The target is a GGDEF domain-containing protein from Bradyrhizobium.

Target sequence: MAQTQAQIEELQASADTDFLLGIPNRRGFERELHRAIAYIKRYRASGALVVLDVDRLKPINDAFGHAAGDQVLKAIVAALLAQVRASDVVGRLGGDEFALLLWNLSETDARVKAAALEEAIDRLTFVFDGRTITAGASAGVSVLDTHSEAGRALEAADSAMYVRKALRRHEANS

Starting binder sequence: SEFEKLFKSMNEKQKQLYEELYDAYEALFKLLRNYDAEGREEVLKIVKELIKETIKRMRENGLTDEQVEILIKEAKKQTQ

Predicted starting complex, target first:
């Protein structure tokens, strides 16, 4: 019985964890998000959801191979984890998309934190085949409250992230 | 394709403006699919203005009206 329970927990953890990065994958992050929303509704706590897209990952993979892209992703995760508390959650939603569940902050603080996450990633540089590459990311925020639903909160943060991406592109070309 | 021939002929600035147009249309259609987003109409206005400004800059940077139409159609096709 104890052996079977431990095996079930190990399988669940593996299914909910990104193989490369060791953080929650989409399934694991969404489970944490559902738990967070239930907690917020019960205790009237505050939180925020951040969806973040890594700029230019495909060109790096195409030019320097998947090992280079993996190195970039690992550095990004380290930078994200350095910016959050132990109670916060960082997960990978897909190839170049990440999500963060942040606790105990106002809407204003969440937007400041999202900007800080972008800045931390913008400062990351890499050298591949003698060429210097700068990372970048675009972040969208959705504040979590007692009316939140996981799917709609993700869609809101995702939409905000794409708007931010367009604005960052415009600023870069100005 | 007509788009591929045009894109290959474009200079660096023109290609950068196309990337901006693409990102702006991607944001537009993401917002349109997010029917219940709070503040959606205000943000849609911002994104629509960004599209207009990008198109104006494309014309200012040597793209003809016909070429801009090809780029708009492609950006919409790829992001819808």
């Amino acid at each position: 019985m104890a052996q079977t329970q431990a095996q079930i927990e190990e399988l669940q953890a593996s299914a909910d964890t990104d193989f490369l990065l060791g953080i929650p994958n989409r399934r694991g992050f969404e489970r944490e998000l559902h738990r967070a929303i239930a907690y917020i509704k019960r205790y009237r706590a505050s939180g925020a959801l951040v969806v973040l897209d890594v700029d230019r990952l495909k060109p790096i993979n195409d030019a320097f191979g998947h090992a280079a892209g993996d190195q970039v992703l690992k550095a990004i995760v380290a930078a994200l984890l350095a910016q959050v508390r132990a109670s916060d959650v960082v997960g990978r939603l897909g190839g170049d998309e990440f999500a963060l569940l942040l606790w105990n902050l106002s809407e204003t603080d969440a937007r400041v934190k999202a900007a800080a996450l972008e800045e931390a990633i913008d400062r990351l540089t890499f050298v591949f085949d003698g060429r210097t590459i700068t990372a970048g990311a675009s972040a969208g925020v959705s504040v979590l409250d007692t009316h939140s639903e996981a799917g709609r909160a993700l869609e809101a943060a995702d939409s905000a992230m794409y708007v931010r991406k367009a604005l960052r592109r415009h600023e870069a070309n100005s | 394709s007509e788009f591929e021939k045009l894109f290959k002929s474009m200079n660096e600035k023109q290609k950068q403006l196309y990337e901006e147009l693409y990102d702006a249309y991607e944001a537009l259609f993401k917002l349109l699919r997010n029917y219940d987003a709070e503040g959606r109409e205000e943000v849609l206005k911002i994104v629509k203005e960004l599209i207009k400004e990008t198109i104006k800059r494309m014309r200012e940077n040597g793209l003809t009206d016909e070429q801009v139409e090809i780029l708009i159609k492609e950006a919409k096709k790829q992001t819808q």

All structures and outcomes here are computed, so each verdict reflects a predicted interface rather than a measured affinity.

The first mutant combines D23P and V43I. Binder Asp23, in helix 2, rests against target Lys165 and Ala166 and forms a salt bridge with Arg169, while binder Val43, in helix 3, touches target Val163. The mutant scores far below the starting design, which remains the current lead. No reliable bound arrangement emerges. Proline probably disrupts the helix as well as removing the charge, though the two mutations are not separated.

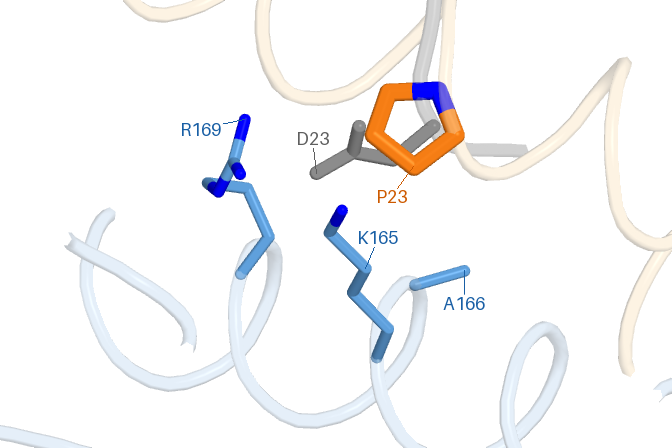
D23P is shown with the old side chain in gray, the new one in orange, and target Lys165, Ala166 and Arg169 in blue. Dashes in these pictures mark polar contacts in a single prediction; the text follows the consensus of the predictions, so the two can differ.

E26I replaces a helix 2 glutamate that lies against target Tyr162. The predicted effect is negative. Isoleucine still touches the tyrosine, and binder Lys30 gains packing against target Ser159, so the contacts do not explain the decline. An acid may simply suit a position near target Lys165.

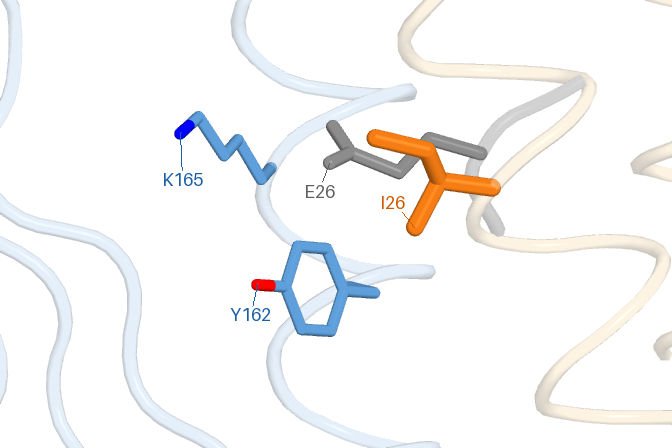
E26I is shown beside target Tyr162 and Lys165.

V43N puts a polar amide where the helix 3 valine meets target Val163. This mutant outperforms the starting design in silico and becomes the current lead. Asn43 keeps that contact, while binder Ile46 now reaches target Leu167 and binder Glu38 approaches the similarly charged target Glu107. A small adjustment of helix 3 may improve hydrophobic packing.

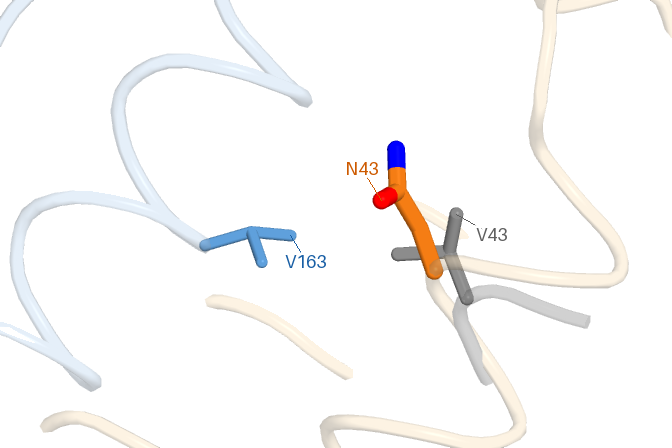
V43N appears next to target Val163.

E20K and A37G are introduced together. Binder Glu20, in helix 2, lies along target Arg169, His170 and Asn173 and hydrogen-bonds to the latter two; binder loop residue Ala37 touches target Ala156. The pair scores below the current lead. Lys20 retains packing with Arg169 and His170 but neither hydrogen bond, and Gly37 makes no lasting contact. Binder Lys13 and Gln16 also lose their bonds to target Asn173, as does binder Asn34 to target Glu155. Either a positive charge beside Arg169 or a looser loop could be responsible.

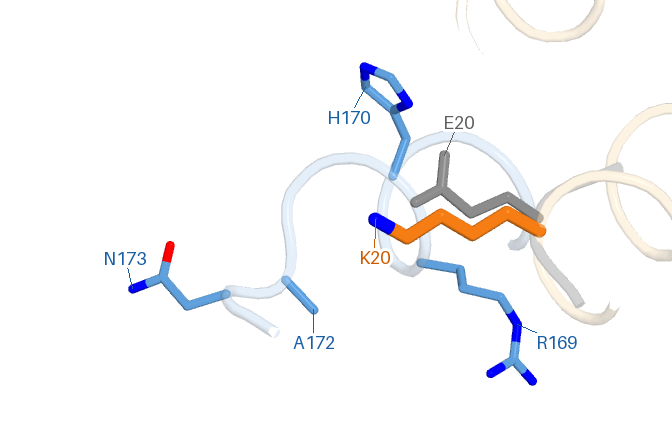
E20K is drawn with target Arg169, His170, Ala172 and Asn173.

G39H adds a side chain at a binder loop position with no persistent target contact. The predicted effect is neutral, and glycine stays. His39 hydrogen-bonds to target Glu107 and Arg111, and binder Glu38 meets target Ser142. These peripheral bonds may only repay the cost of displacing water.

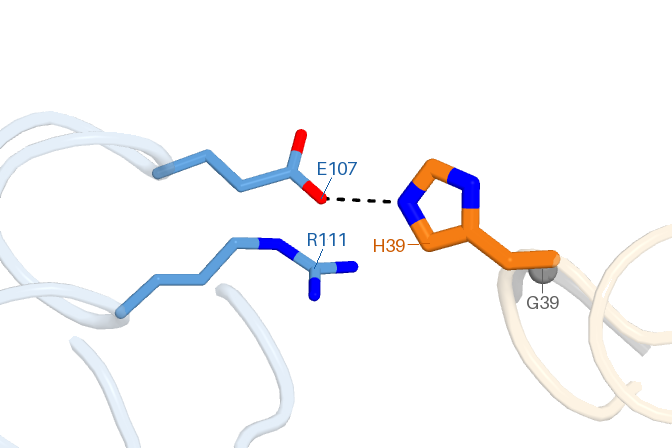
G39H is shown with target Glu107 and Arg111.

The next mutant carries E20D and D23W in helix 2, where Glu20 bonds to target His170 and Asn173, and Asp23 touches target Ala166 and pairs with Arg169. It underperforms the current lead in silico by a wide margin. Asp20 takes over the salt bridge and keeps a bond to Asn173 but loses His170, while Trp23 spreads across target Tyr162, Lys165 and Arg169. Binder Gln16 also loses its bond to Asn173. Shorter reach at position 20, excess bulk at 23, or both may spoil the fit.

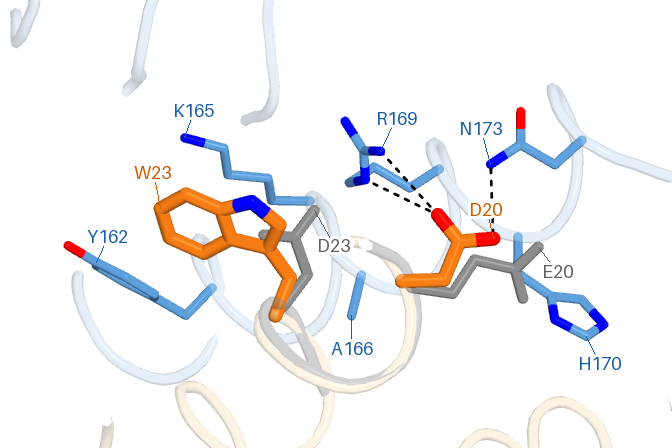
E20D and D23W appear with target Tyr162, Lys165, Ala166, Arg169, His170 and Asn173.

A27L enlarges a helix 2 alanine nestled against target Tyr162 and Val163. The predicted effect is strongly negative. Leu27 touches only Tyr162, and although some hydrogen bonds form elsewhere, binder Glu20 and Asp23 lose their packing against target His170 and Ala166, respectively. Leucine probably wedges the helices apart where a methyl group lets them sit close.

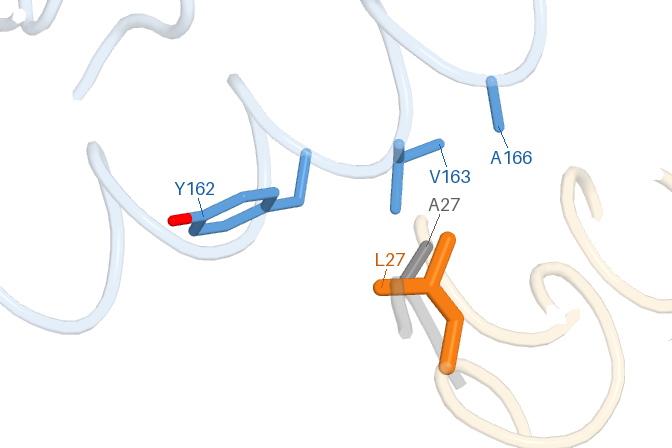
A27L is drawn beside target Tyr162, Val163 and Ala166.

E53A trims a helix 3 glutamate that only grazes target His170. The mutant scores level with the current lead and is not retained. Ala53 has no stable target contact, suggesting that the glutamate contributes little.

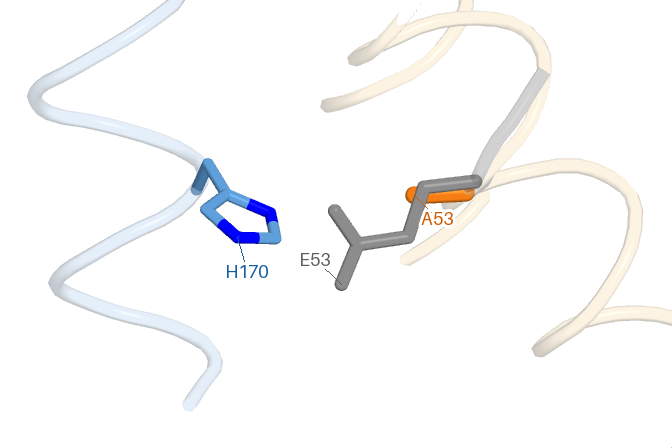
E53A is shown near target His170.

E20L and N43F make two polar binder positions hydrophobic: Glu20, which bonds to target His170 and Asn173, and Asn43, which touches target Val163. Together they score far below the current lead. Leu20 preserves the packing but cannot make the side-chain hydrogen bonds, and Phe43 contacts target Ala160 as well as Val163. Binder Glu19 loses its salt bridge to target Arg169. Lost polar pairing and crowding by the ring are both plausible causes.

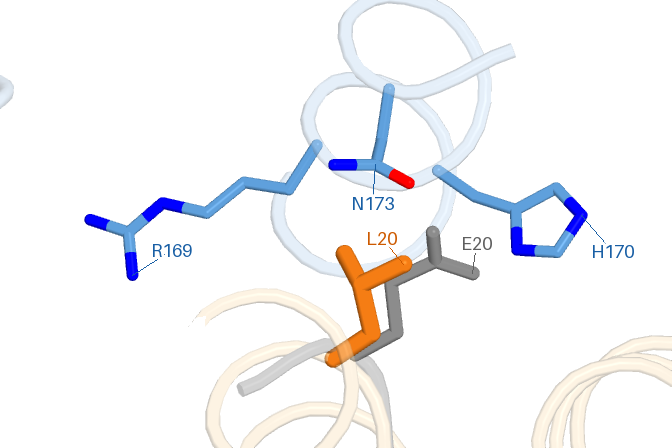
E20L appears alongside target Arg169, His170 and Asn173.

E38A removes the binder loop charge that sits near target Glu107. The prediction is essentially unchanged, so the current lead stands. Ala38 makes no consistent contact, and the repulsion it relieves is presumably weak, perhaps screened by solvent.

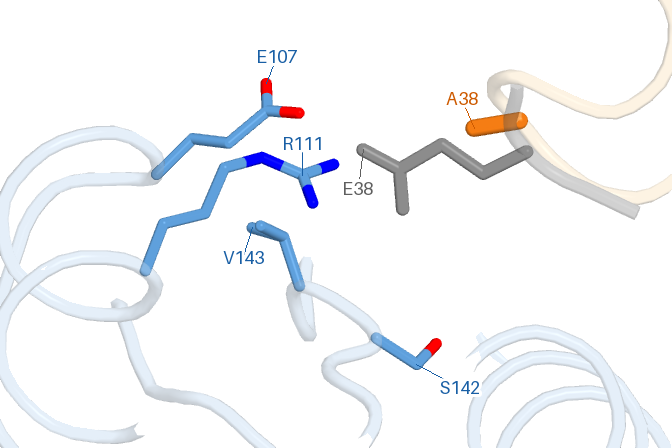
E38A is drawn with target Glu107, Arg111, Ser142 and Val143.

K30I and D36Y replace two charged binder residues. Lys30, in helix 2, forms a salt bridge with target Asp158 and contacts Ser159 and Tyr162; Asp36, in the loop, pairs with target Arg152. The predicted effect is positive, and this mutant, which also carries V43N, becomes the current lead. Ile30 sits against Ser159 and Tyr162, Tyr36 lies on Arg152, and binder Glu26 gains a salt bridge to target Lys165. Nonpolar and aromatic packing may be worth more here than the two former ion pairs, although neither mutation can be credited alone.

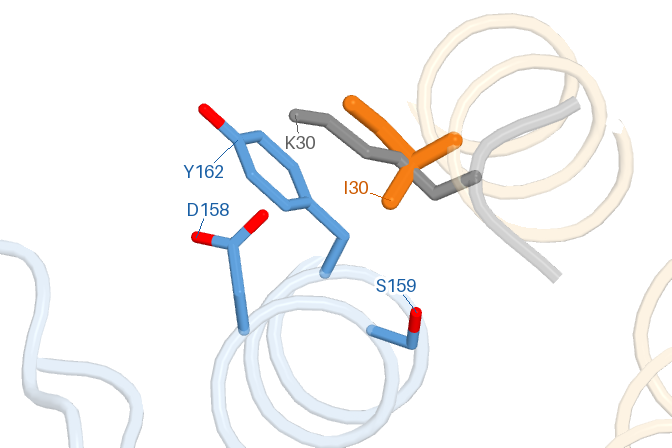
K30I is shown with target Asp158, Ser159 and Tyr162.

G39H is now paired with I46L. Binder Gly39 has no regular partner, and Ile46, in helix 3, touches target Leu167. The mutant performs on a par with the current lead in silico, and neither mutation is kept. His39 bonds to target Arg111, binder Glu38 bonds to target Ser142, and Leu46 maintains the Leu167 contact. The two aliphatic side chains seem interchangeable, and extra loop bonds again bring no evident benefit.

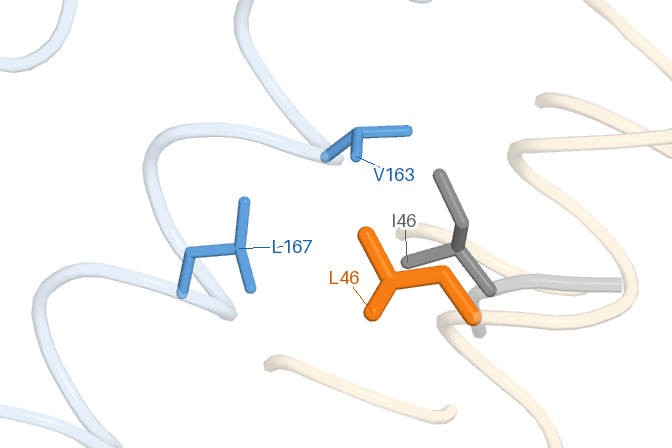
I46L appears beside target Val163 and Leu167.

K13E reverses the charge of a helix 2 lysine bonded to the backbone of target Asn173, while Y36F removes the hydroxyl from the binder ring lying on target Arg152. Their predicted effect is neutral, leaving the current lead in place. Glu13 loses the contact, whereas Phe36 stays on Arg152. Both the lysine's bond and the hydroxyl appear dispensable.

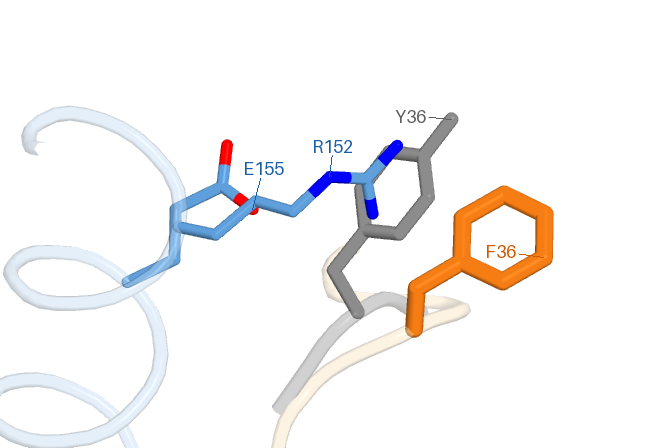
Y36F is drawn near target Arg152 and Glu155.

K73E reverses a charge in binder helix 4, at a position that does not engage the target. It scores about the same as the current lead and is not adopted. Glu73 likewise finds no partner, as expected so far from the interface.

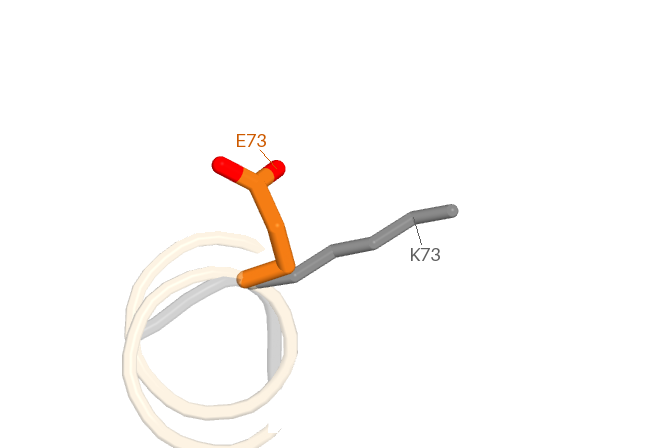
K73E is shown with no target residue close enough to draw.

E26D shortens the binder glutamate that touches target Tyr162 and pairs with Lys165. It comes with N34D, at a binder loop asparagine that hydrogen-bonds to target Ser159 and the backbone of Glu155. The mutant greatly underperforms the current lead in silico. Asp26 keeps the tyrosine contact but loses the salt bridge, and Asp34 loses both hydrogen bonds while placing its negative charge near Glu155. Reduced reach, the loss of an amide donor and repulsion may all contribute.

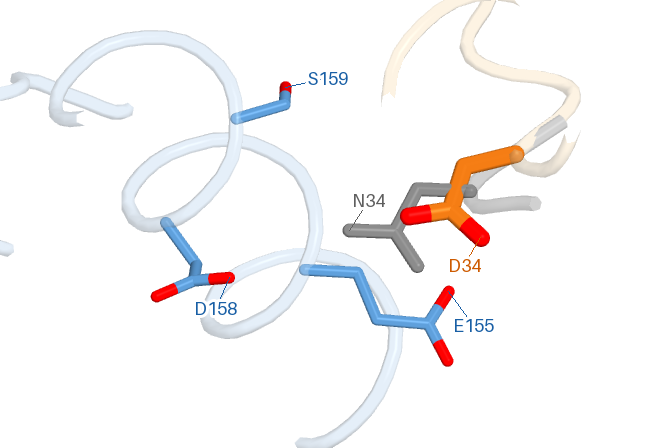
N34D appears with target Glu155, Asp158 and Ser159.

The best design overall carries K30I, D36Y and V43N. It scores far above the starting design, and its interface is predicted with confidence.

Final binder sequence: SEFEKLFKSMNEKQKQLYEELYDAYEALFILLRNYYAEGREENLKIVKELIKETIKRMRENGLTDEQVEILIKEAKKQTQ

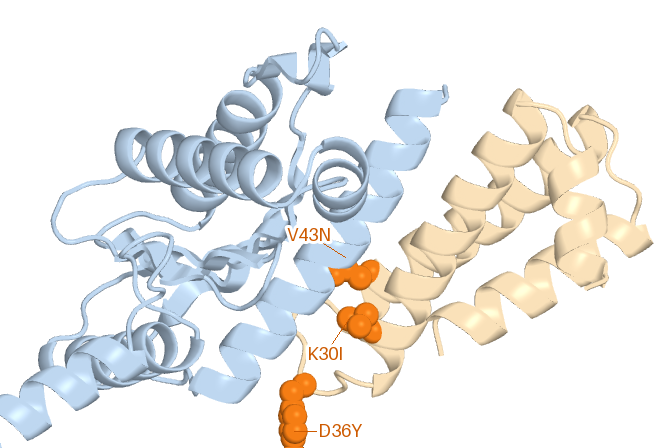
The final complex is shown with the target in pale blue, the binder in pale orange, and side chains that differ from the start as orange spheres.

The predictions favor a binder that lays helices 2 and 3 closely along the target's helical surface from Arg152 to Asn173. At the center, they favor a small Ala27 against target Tyr162 and Val163, with nonpolar binder residues at 30, 31, 46, 47 and 50 covering that patch and nearby Ala166 and Leu167. Asparagine is preferred to valine at binder position 43, and Ile30 together with an aromatic residue at 36 is preferred to the original charged pair.

Around this core, the favored binder residues are polar: Glu20 for target His170 and Asn173, Asp23 for target Arg169, Glu26 for target Lys165, and Asn34 for target Glu155 and Ser159, although much of this evidence comes from paired mutations. The predictions discourage bulk at 27, proline within helix 2, shortening or replacing those acids, and a negative charge at 34. Changes at binder positions 13, 38, 39, 53 and 73 make little predicted difference.